# Eighteen Positions of Pressure: Redesigning a Minibinder for a Response Regulator Domain

The target is a response regulatory domain-containing protein from Actinomycetota.

Target sequence: MGAMSDVVKHESGDVSVRKARILLYSDDRNVREKVRFAVGPTTHGQPIEWTETATHAAVTERLDNGTFDLVILDGEAAKVGGMAVARQMKHELYACPPILLLVGRPGDAWLATWSEADAAVSHPLDPFVVRDAVDSFFAPATA

Starting binder sequence: GKHLFRVTQVGDKYYLFEIGGDPRIALELDKNNILRIYRPGQKPKQRKISDELKKKIAEKEEKGEPIILDID

Modelled complex:
Amino acid sequence: MGAMSDVVKHESGDVSVRKARILLYSDDRNVREKVRFAVGPTTHGQPIEWTETATHAAVTERLDNGTFDLVILDGEAAKVGGMAVARQMKHELYACPPILLLVGRPGDAWLATWSEADAAVSHPLDPFVVRDAVDSFFAPATA
Amino acid sequence: GKHLFRVTQVGDKYYLFEIGGDPRIALELDKNNILRIYRPGQKPKQRKISDELKKKIAEKEEKGEPIILDID
């Protein structure tokens, strides 16, 4: 019965960059495109994996089958607006991800608070404002 | 007084958002017929509504039509 040599496996050889997983909900593809272009492919250098949804049913399915670092909800989405979705998520999910709400006007800021969204940006979407809001949910990779 | 609301169902609740107000009023109707009324800067108020009113809210939501409610 020979003893195997003591071999310590190297735990690090390839480092995979973990992607920021962002769920984006709007029934309007132009809104989804504007958000993605404003933010771009990275946040603080971290690659983003986008999941786009056009219906509330799709939002529910994705949340049931995956995890996300940020959920962006269009408060102006037809049929099921993002304010009600945000409130339902915050009240029903055990570990609700952070929520960025796109509101229709500045006077709707109180509804973003009522919905318990973690941040809000007003339509029409200013790309610098959108990018800054998204970046605020992620820590810079380097100080 | 009377206010106009857009109705959305999410799960077992109905959410109603005022059309036209600034700030807008928000309503939440739960499965037990408790209607909660939210205005900025005020404590929420609530009242129990009839099954008849609940049915009207559900019908308006299904048709995508607004509803007029007296919430005072």

Every structure here is computed, and so is every verdict on binding: a structure prediction model judged the changes, and nothing was tested in the lab.

## Y15P, F17M and Y38I

Problem: The starting design is the first incumbent. On its strand 2, Y15 lies against the target's A84, R87 and W114 and hydrogen-bonds to Q88, while F17 sits among M83, A84, L111 and W114. On strand 4, Y38 hydrogen-bonds to R87 and covers W110 and W114. Can proline, methionine and isoleucine replace these three aromatics?

Solution: The variant is predicted to bind far worse, so the incumbent stays. The model finds no convincing placement for any of the three new side chains. All three substitutions remove an aromatic ring, which probably hurts, but the trial can't say which matters most.

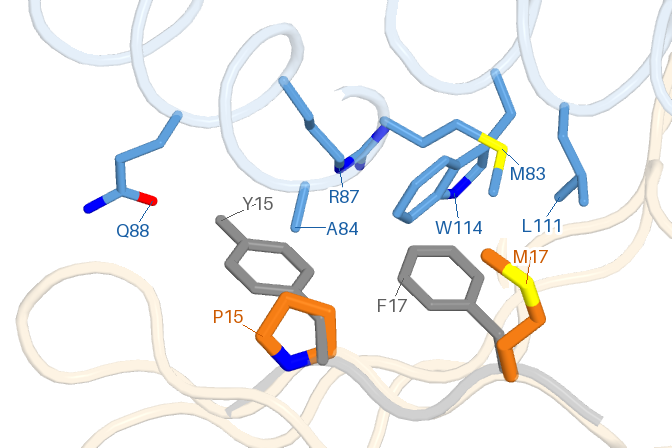
Binder substitutions Y15P and F17M (old side chains gray, new ones orange) laid onto the incumbent's pose, near target residues M83, A84, R87, Q88, L111 and W114 in blue. Each close-up shows one of several predicted models, with close polar atoms joined by dashes; only those that persist from model to model count as bonds in the text.

## V10N, F17M and Y38N

Problem: V10, on strand 1, touches the target's H56, A84 and Q88. This variant makes it asparagine, and again changes F17, which meets M83, A84, L111 and W114, and Y38, which meets R87, W110 and W114. Does a more polar set of side chains suit the surface?

Solution: It is predicted to bind much worse, and the incumbent is kept. Once more the modelled interface is too uncertain to read contacts from. Asparagine is a poor match for the nonpolar surfaces that V10 and Y38 cover, a plausible reason, though the three changes can't be separated.

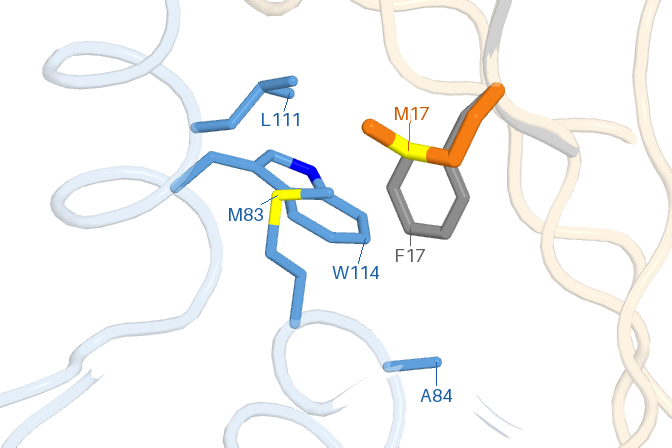
F17M laid onto the incumbent's pose, with target residues M83, A84, L111 and W114.

## G11T, F17I and R24Q

Problem: G11, in the loop after strand 1, only grazes the target's Q88. F17 fills its place between M83, A84, L111 and W114. R24, in the loop before strand 3, forms a salt bridge with D108, rests on L111, and hydrogen-bonds to W110 through its backbone, though it also lies near the like-charged R105. What happens with threonine, isoleucine and glutamine here?

Solution: Binding is predicted to be far worse; the incumbent holds. I17 keeps L111 and W114 but loses M83 and A84. Q24 keeps only L111, and T11 merely brushes Q88 and E92. Isoleucine's smaller, non-aromatic side chain and the lost charge pairing at R24 may both contribute.

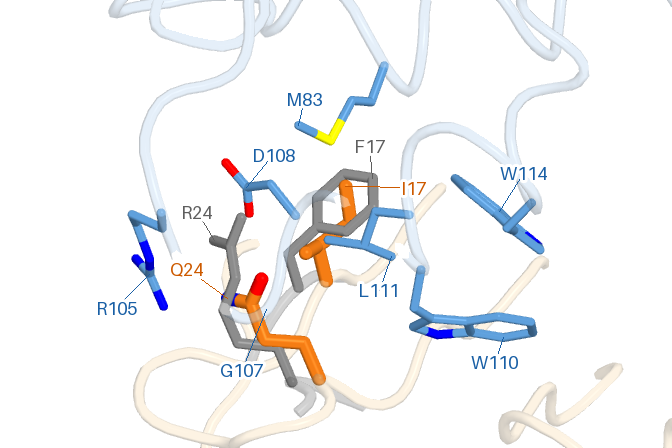
F17I and R24Q beside target residues M83, R105, G107, D108, W110, L111 and W114.

## Y38L

Problem: Now Y38 changes alone. It hydrogen-bonds to the target's R87 and covers W110 and W114. Is leucine's greasy bulk enough?

Solution: No: the variant is predicted to bind far worse, and the incumbent remains. The model no longer settles on a clear interface. Leucine has neither a hydroxyl nor a ring, so it can offer R87 no hydrogen bond and the tryptophans no aromatic face, which likely accounts for much of the loss.

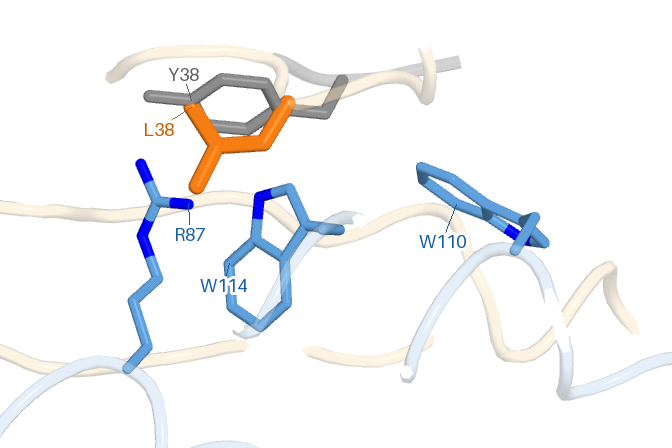
Y38L laid onto the incumbent's pose, with target residues R87, W110 and W114.

## T8Y, A26V and R39F

Problem: T8, on strand 1, uses its side chain to hydrogen-bond to the backbone of the target's K79 and also touches V80. A26, on strand 3, fits against W110 and W114. R39, in the loop after strand 4, just reaches W110. Would larger, more hydrophobic side chains gain ground at all three?

Solution: They are predicted to bind much worse, and the incumbent is unchanged. Yet contact grows: Y8 covers K79, V80 and G81, and V26 adds L111 to the two tryptophans. F39 does no more than R39 did. The contacts don't explain the drop, although D12 now sits near the target's E92, a repulsive pairing of like charges.

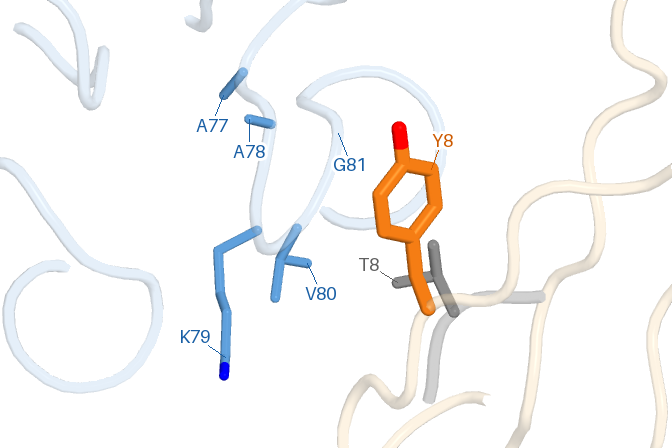
T8Y near target residues A77, A78, K79, V80 and G81.

## Q9Y

Problem: Q9, on strand 1, makes only slight contact with the target's V80. Does a tyrosine there change anything?

Solution: Yes, this variant is predicted to bind better and becomes the incumbent, so Y9 is carried forward. The contacts offer no explanation: Y9 has no lasting contact with the target, and neighboring T8 even loses its touch on V80. Any benefit may be indirect, within the binder itself.

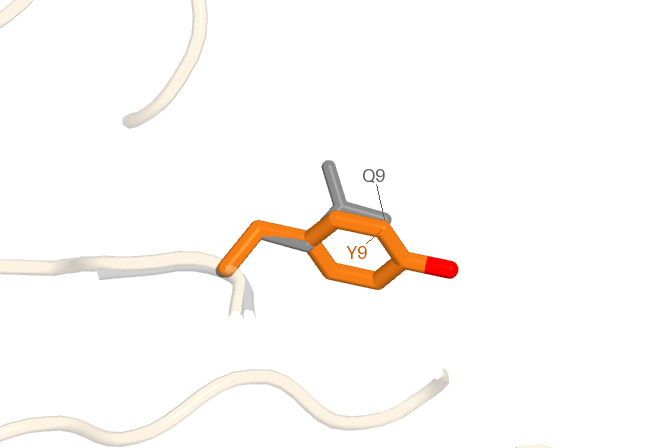
Q9Y, with no target residue close enough to be drawn.

## V10A

Problem: In the new incumbent, V10 rests against the target's Q88. How much does this modest side chain matter if it is trimmed to alanine?

Solution: The variant is predicted to bind worse, and V10 stays. A10 makes only faint contact with H56, V80 and Q88. The simplest inference is size: alanine is too small to cover this patch.

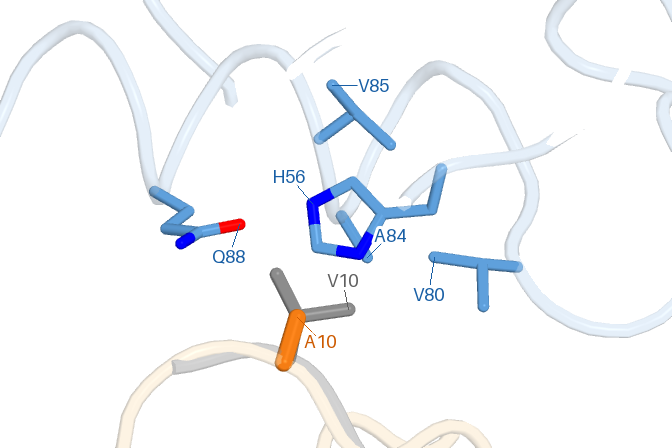
V10A with target residues H56, V80, A84, V85 and Q88.

## A26Y

Problem: A26 sits on strand 3 against the target's W110 and W114. Aromatic side chains often pair well with tryptophan, so could tyrosine do more here?

Solution: It is predicted to bind far worse, and the incumbent stands. The model can't place Y26 with any confidence. Tyrosine is much bulkier than alanine, and there is probably no room for it at this close-fitting spot.

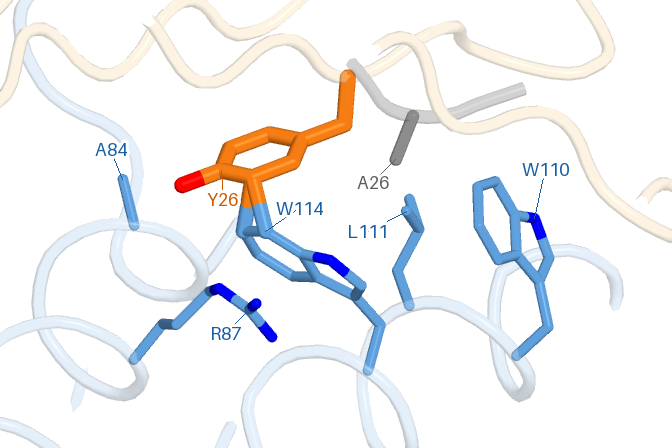
A26Y with target residues A84, R87, W110, L111 and W114.

## Y15H, R39N and P40S

Problem: Y15 touches the target's A84, R87 and W114. In the loop after strand 4, R39 grazes W110 and P40 lies against it. Can histidine, asparagine and serine take over?

Solution: The set is predicted to bind far worse, leaving the incumbent in place. None of the new residues has a reliable modelled position. The substitutions swap larger or more hydrophobic surfaces for smaller, more polar ones, a likely handicap beside tryptophan, but the blame can't be divided.

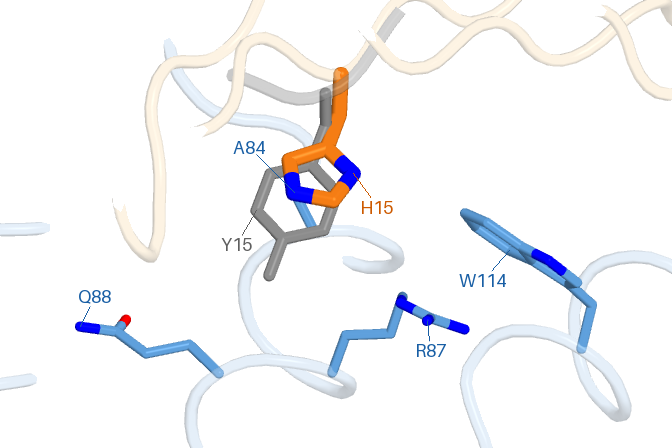
Y15H with target residues A84, R87, Q88 and W114.

## T8E

Problem: T8 hydrogen-bonds through its side chain to the backbone of the target's K79. Glutamate is longer and negatively charged. Does that suit a site beside a lysine?

Solution: The variant is predicted to bind better and takes over as incumbent, now carrying Y9 and E8. E8 lies along K79 and V80, and its side chain hydrogen-bonds to the backbone of G81. Elsewhere, R6 gains a hydrogen bond to the backbone of A77. A negative charge near K79's positive one is a sensible reason for the gain.

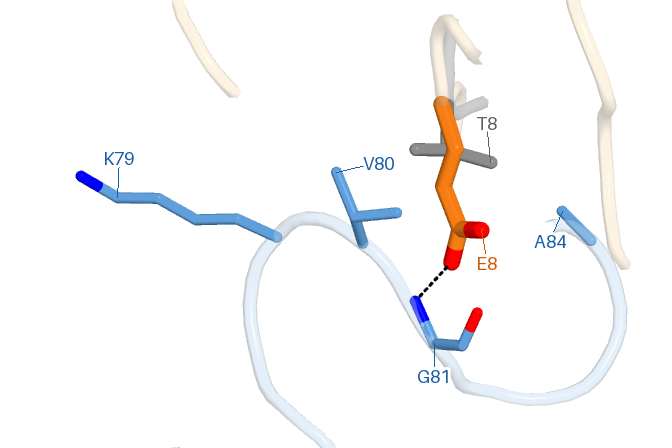
T8E with target residues K79, V80, G81 and A84.

## P23I

Problem: P23, in the loop before strand 3, scarcely meets the target's W110. Would the more flexible, hydrophobic isoleucine find more to hold?

Solution: The variant is predicted to bind about equally well, so the incumbent is retained with P23. I23 brushes W110 just as lightly as proline did, which fits the flat result.

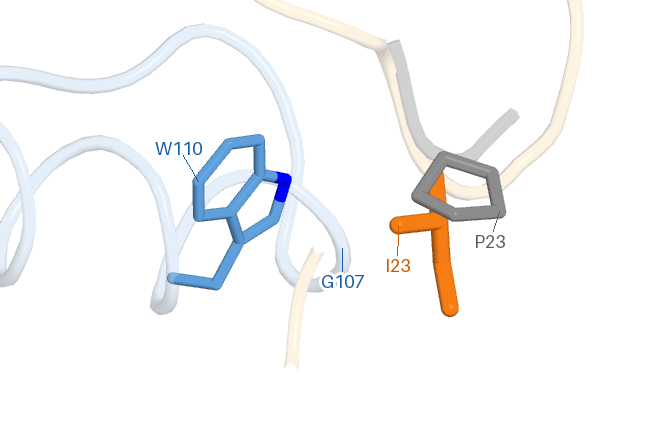
P23I with target residues G107 and W110.

## F17Y

Problem: F17 contacts the target's M83, A84, L111 and W114. Tyrosine keeps the ring and adds one hydroxyl. Is that tolerated?

Solution: It isn't, by this prediction: binding comes out far worse, and F17 remains. Y17 still meets M83 and W114 and gains a hydrogen bond to the backbone of A84, but it loses its packing against A84 and L111. A polar hydroxyl is probably a poor fit in such a nonpolar pocket.

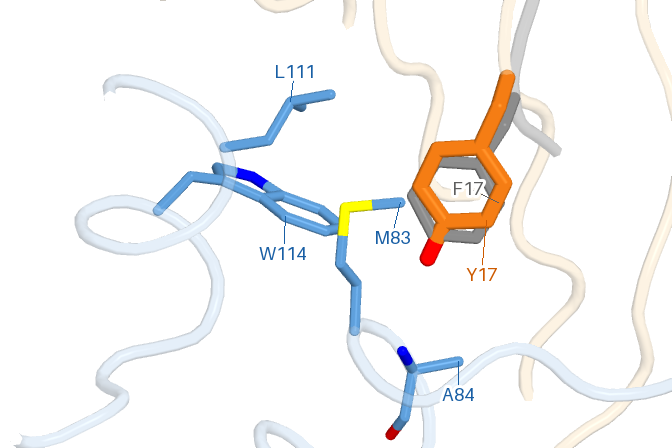
F17Y with target residues M83, A84, L111 and W114.

## V10Y, G21P and P23I

Problem: V10 touches the target's H56, A84 and Q88. G21, in the loop after strand 2, hydrogen-bonds to R105 through its backbone, and P23 has slight contact with W110. What do a tyrosine, a proline and an isoleucine do together?

Solution: The trio is predicted to bind better and becomes the incumbent, adding Y10, P21 and I23 to E8 and Y9. Y10 spreads over H56, V80, V85 and Q88 and hydrogen-bonds to T60. I23 now reaches D108 and L111, with a backbone hydrogen bond to W110, and G11's backbone bonds to Q88. In exchange, P21 only skims R105, R24 gives up its salt bridge with D108, and R6 loses its bond to A77. Y10's larger surface is a likely contributor, but G21P was never tested alone.

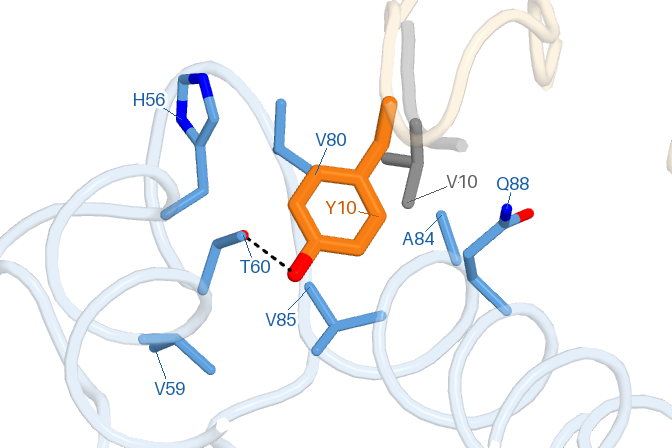
V10Y with target residues H56, V59, T60, V80, A84, V85 and Q88.

## E8V, I25F and Y38W

Problem: E8 contacts the target's K79 and V80 and hydrogen-bonds to the backbone of G81. I25, on strand 3, is at the margin of W110. Y38 bonds to R87 and covers W110 and W114. Can valine, phenylalanine and tryptophan improve on them?

Solution: This variant is predicted to bind much worse, and the incumbent survives. V8 keeps only V80, F25 gains nothing, and W38 touches R87 and W114 but loses W110 and the hydrogen bond. Losing E8's charge and Y38's hydroxyl may both cost binding, though the trial doesn't isolate either.

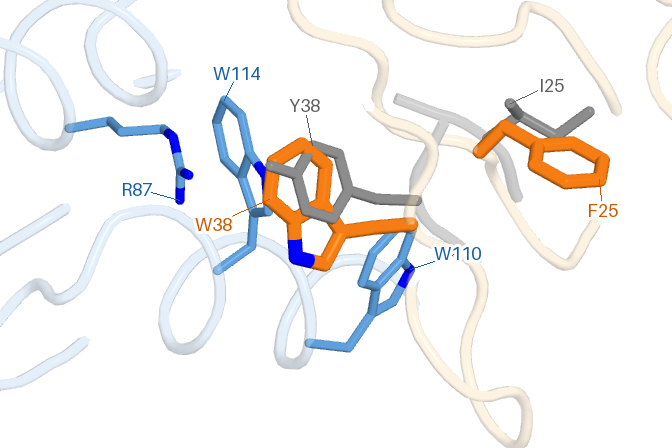
I25F and Y38W with target residues R87, W110 and W114.

## E28D

Problem: E28, on strand 3, forms a salt bridge with the target's R87. Aspartate has the same charge on a shorter side chain. Does length matter?

Solution: Apparently so: the variant is predicted to bind worse, and E28 is kept. The salt bridge is still present in the model, so the contact itself doesn't explain the loss. Perhaps the shorter side chain makes that bridge less favorable.

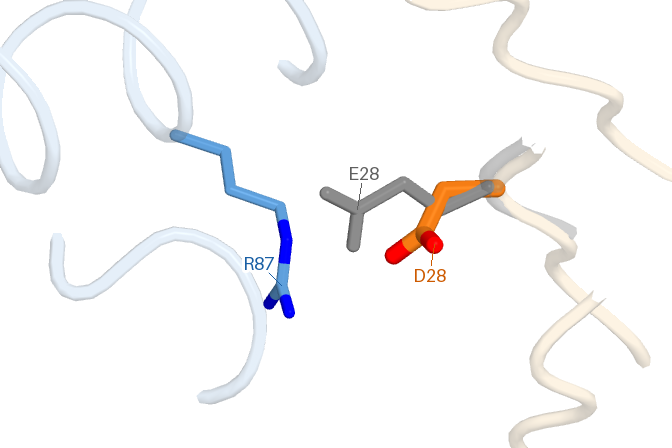
E28D with target residue R87.

## Y10F

Problem: Y10 covers the target's H56, V80, V85 and Q88 and hydrogen-bonds to T60. Phenylalanine removes only the hydroxyl. How much does that bond contribute?

Solution: Little, it seems. The variant is predicted to bind about as well as the incumbent, which keeps Y10. F10 retains all four packing contacts and loses only T60, suggesting that the ring matters more than the hydroxyl.

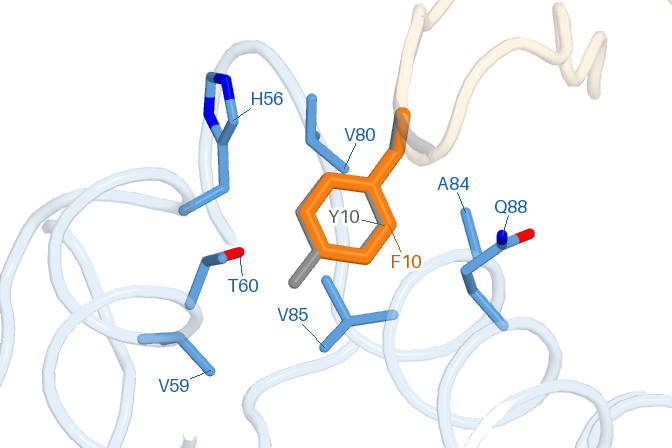
Y10F with target residues H56, V59, T60, V80, A84, V85 and Q88.

## I23P

Problem: I23 now rests on the target's D108 and L111, and its backbone hydrogen-bonds to W110. What if the original proline returns?

Solution: Predicted binding is essentially unchanged, and I23 stays. P23 shifts to P106 and G107 while keeping the backbone bond to W110. Y15 also picks up R87, and E28 picks up W114. These new contacts may offset the lost ones.

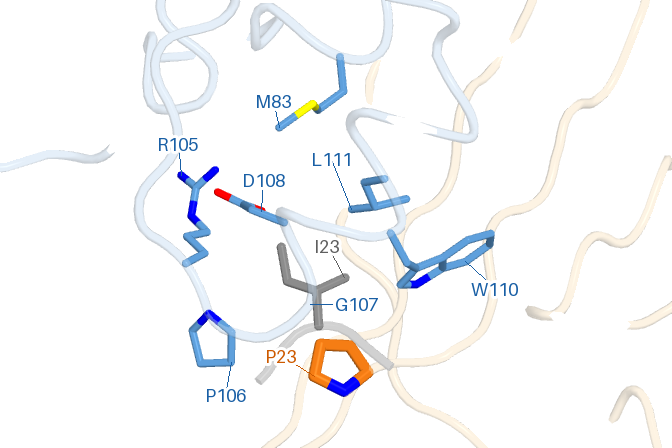
I23P with target residues M83, R105, P106, G107, D108, W110 and L111.

## Y10L, P21L and R24Y

Problem: Y10 meets H56, V80, V85 and Q88 and bonds to T60, while P21 and R24 make only marginal contact with the target's R105 and W110. Can two leucines and a tyrosine serve instead?

Solution: The variant is predicted to bind far worse, so the incumbent stays. L10 still packs against the same four residues. Its lost bond to T60 is an unlikely culprit, since Y10F lost it harmlessly. L21 has no stable contact and Y24 adds nothing, while I23 loses D108 and its bond to W110, and G11 loses Q88. Disturbed loops may be part of the cause, but the three changes can't be untangled.

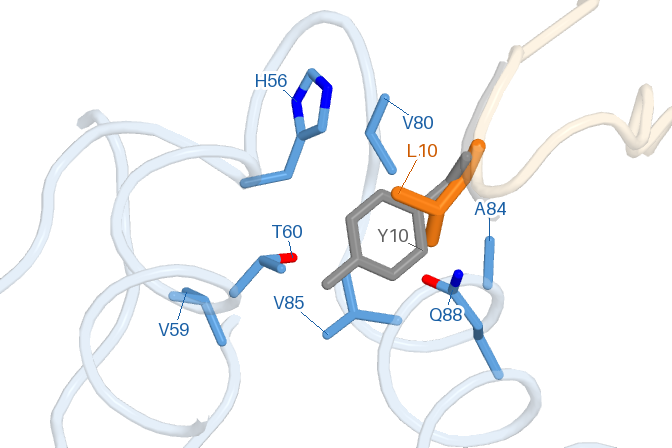
Y10L with target residues H56, V59, T60, V80, A84, V85 and Q88.

## The design that stands at the end

The last incumbent is the best overall. It carries T8E, Q9Y, V10Y, G21P and P23I, and is predicted to bind far better than the starting design.

Final binder sequence: GKHLFRVEYYGDKYYLFEIGPDIRIALELDKNNILRIYRPGQKPKQRKISDELKKKIAEKEEKGEPIILDID

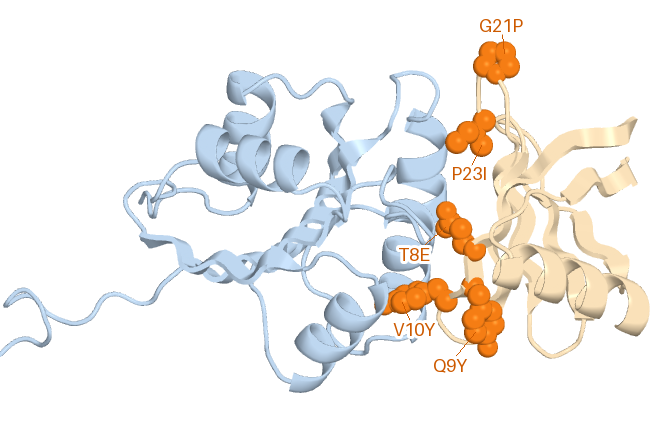
The whole final complex, with the target in pale blue, the binder in pale orange, and the side chains that differ from the start as orange spheres.

## What this target wants from a binder

The predictions favor an aromatic core. Position 17 faces M83, A84, L111 and W114 and favors phenylalanine: tyrosine alone is predicted to be far worse, and methionine and isoleucine appear only in failing combinations. Position 38, beside R87, W110 and W114, favors tyrosine. Leucine alone fares far worse there, while isoleucine, asparagine and tryptophan lose in company. Y15 probably belongs to this core too, but it was never changed alone.

Around the core, fit and charge count. Position 26 favors a small residue against the tryptophans: tyrosine is far worse, and valine is doubtful. Position 28 favors glutamate opposite R87, with aspartate a step down. Position 8 favors glutamate near K79, while tyrosine and valine there were tried only within losing sets.

Position 10 favors a broad aromatic over H56, V80, V85 and Q88. Tyrosine and phenylalanine are predicted to be equivalent, and alanine is worse than valine. Position 23 accepts proline or isoleucine, and the value of P21 is unproven. Y9 is favored for reasons its contacts don't show.

What to avoid, then, is polarity in the pocket around F17, bulk at A26, and the loss of Y38's ring and hydroxyl together. More contact isn't a guarantee either: the variant with T8Y and A26V gained contacts and was still predicted to bind far worse.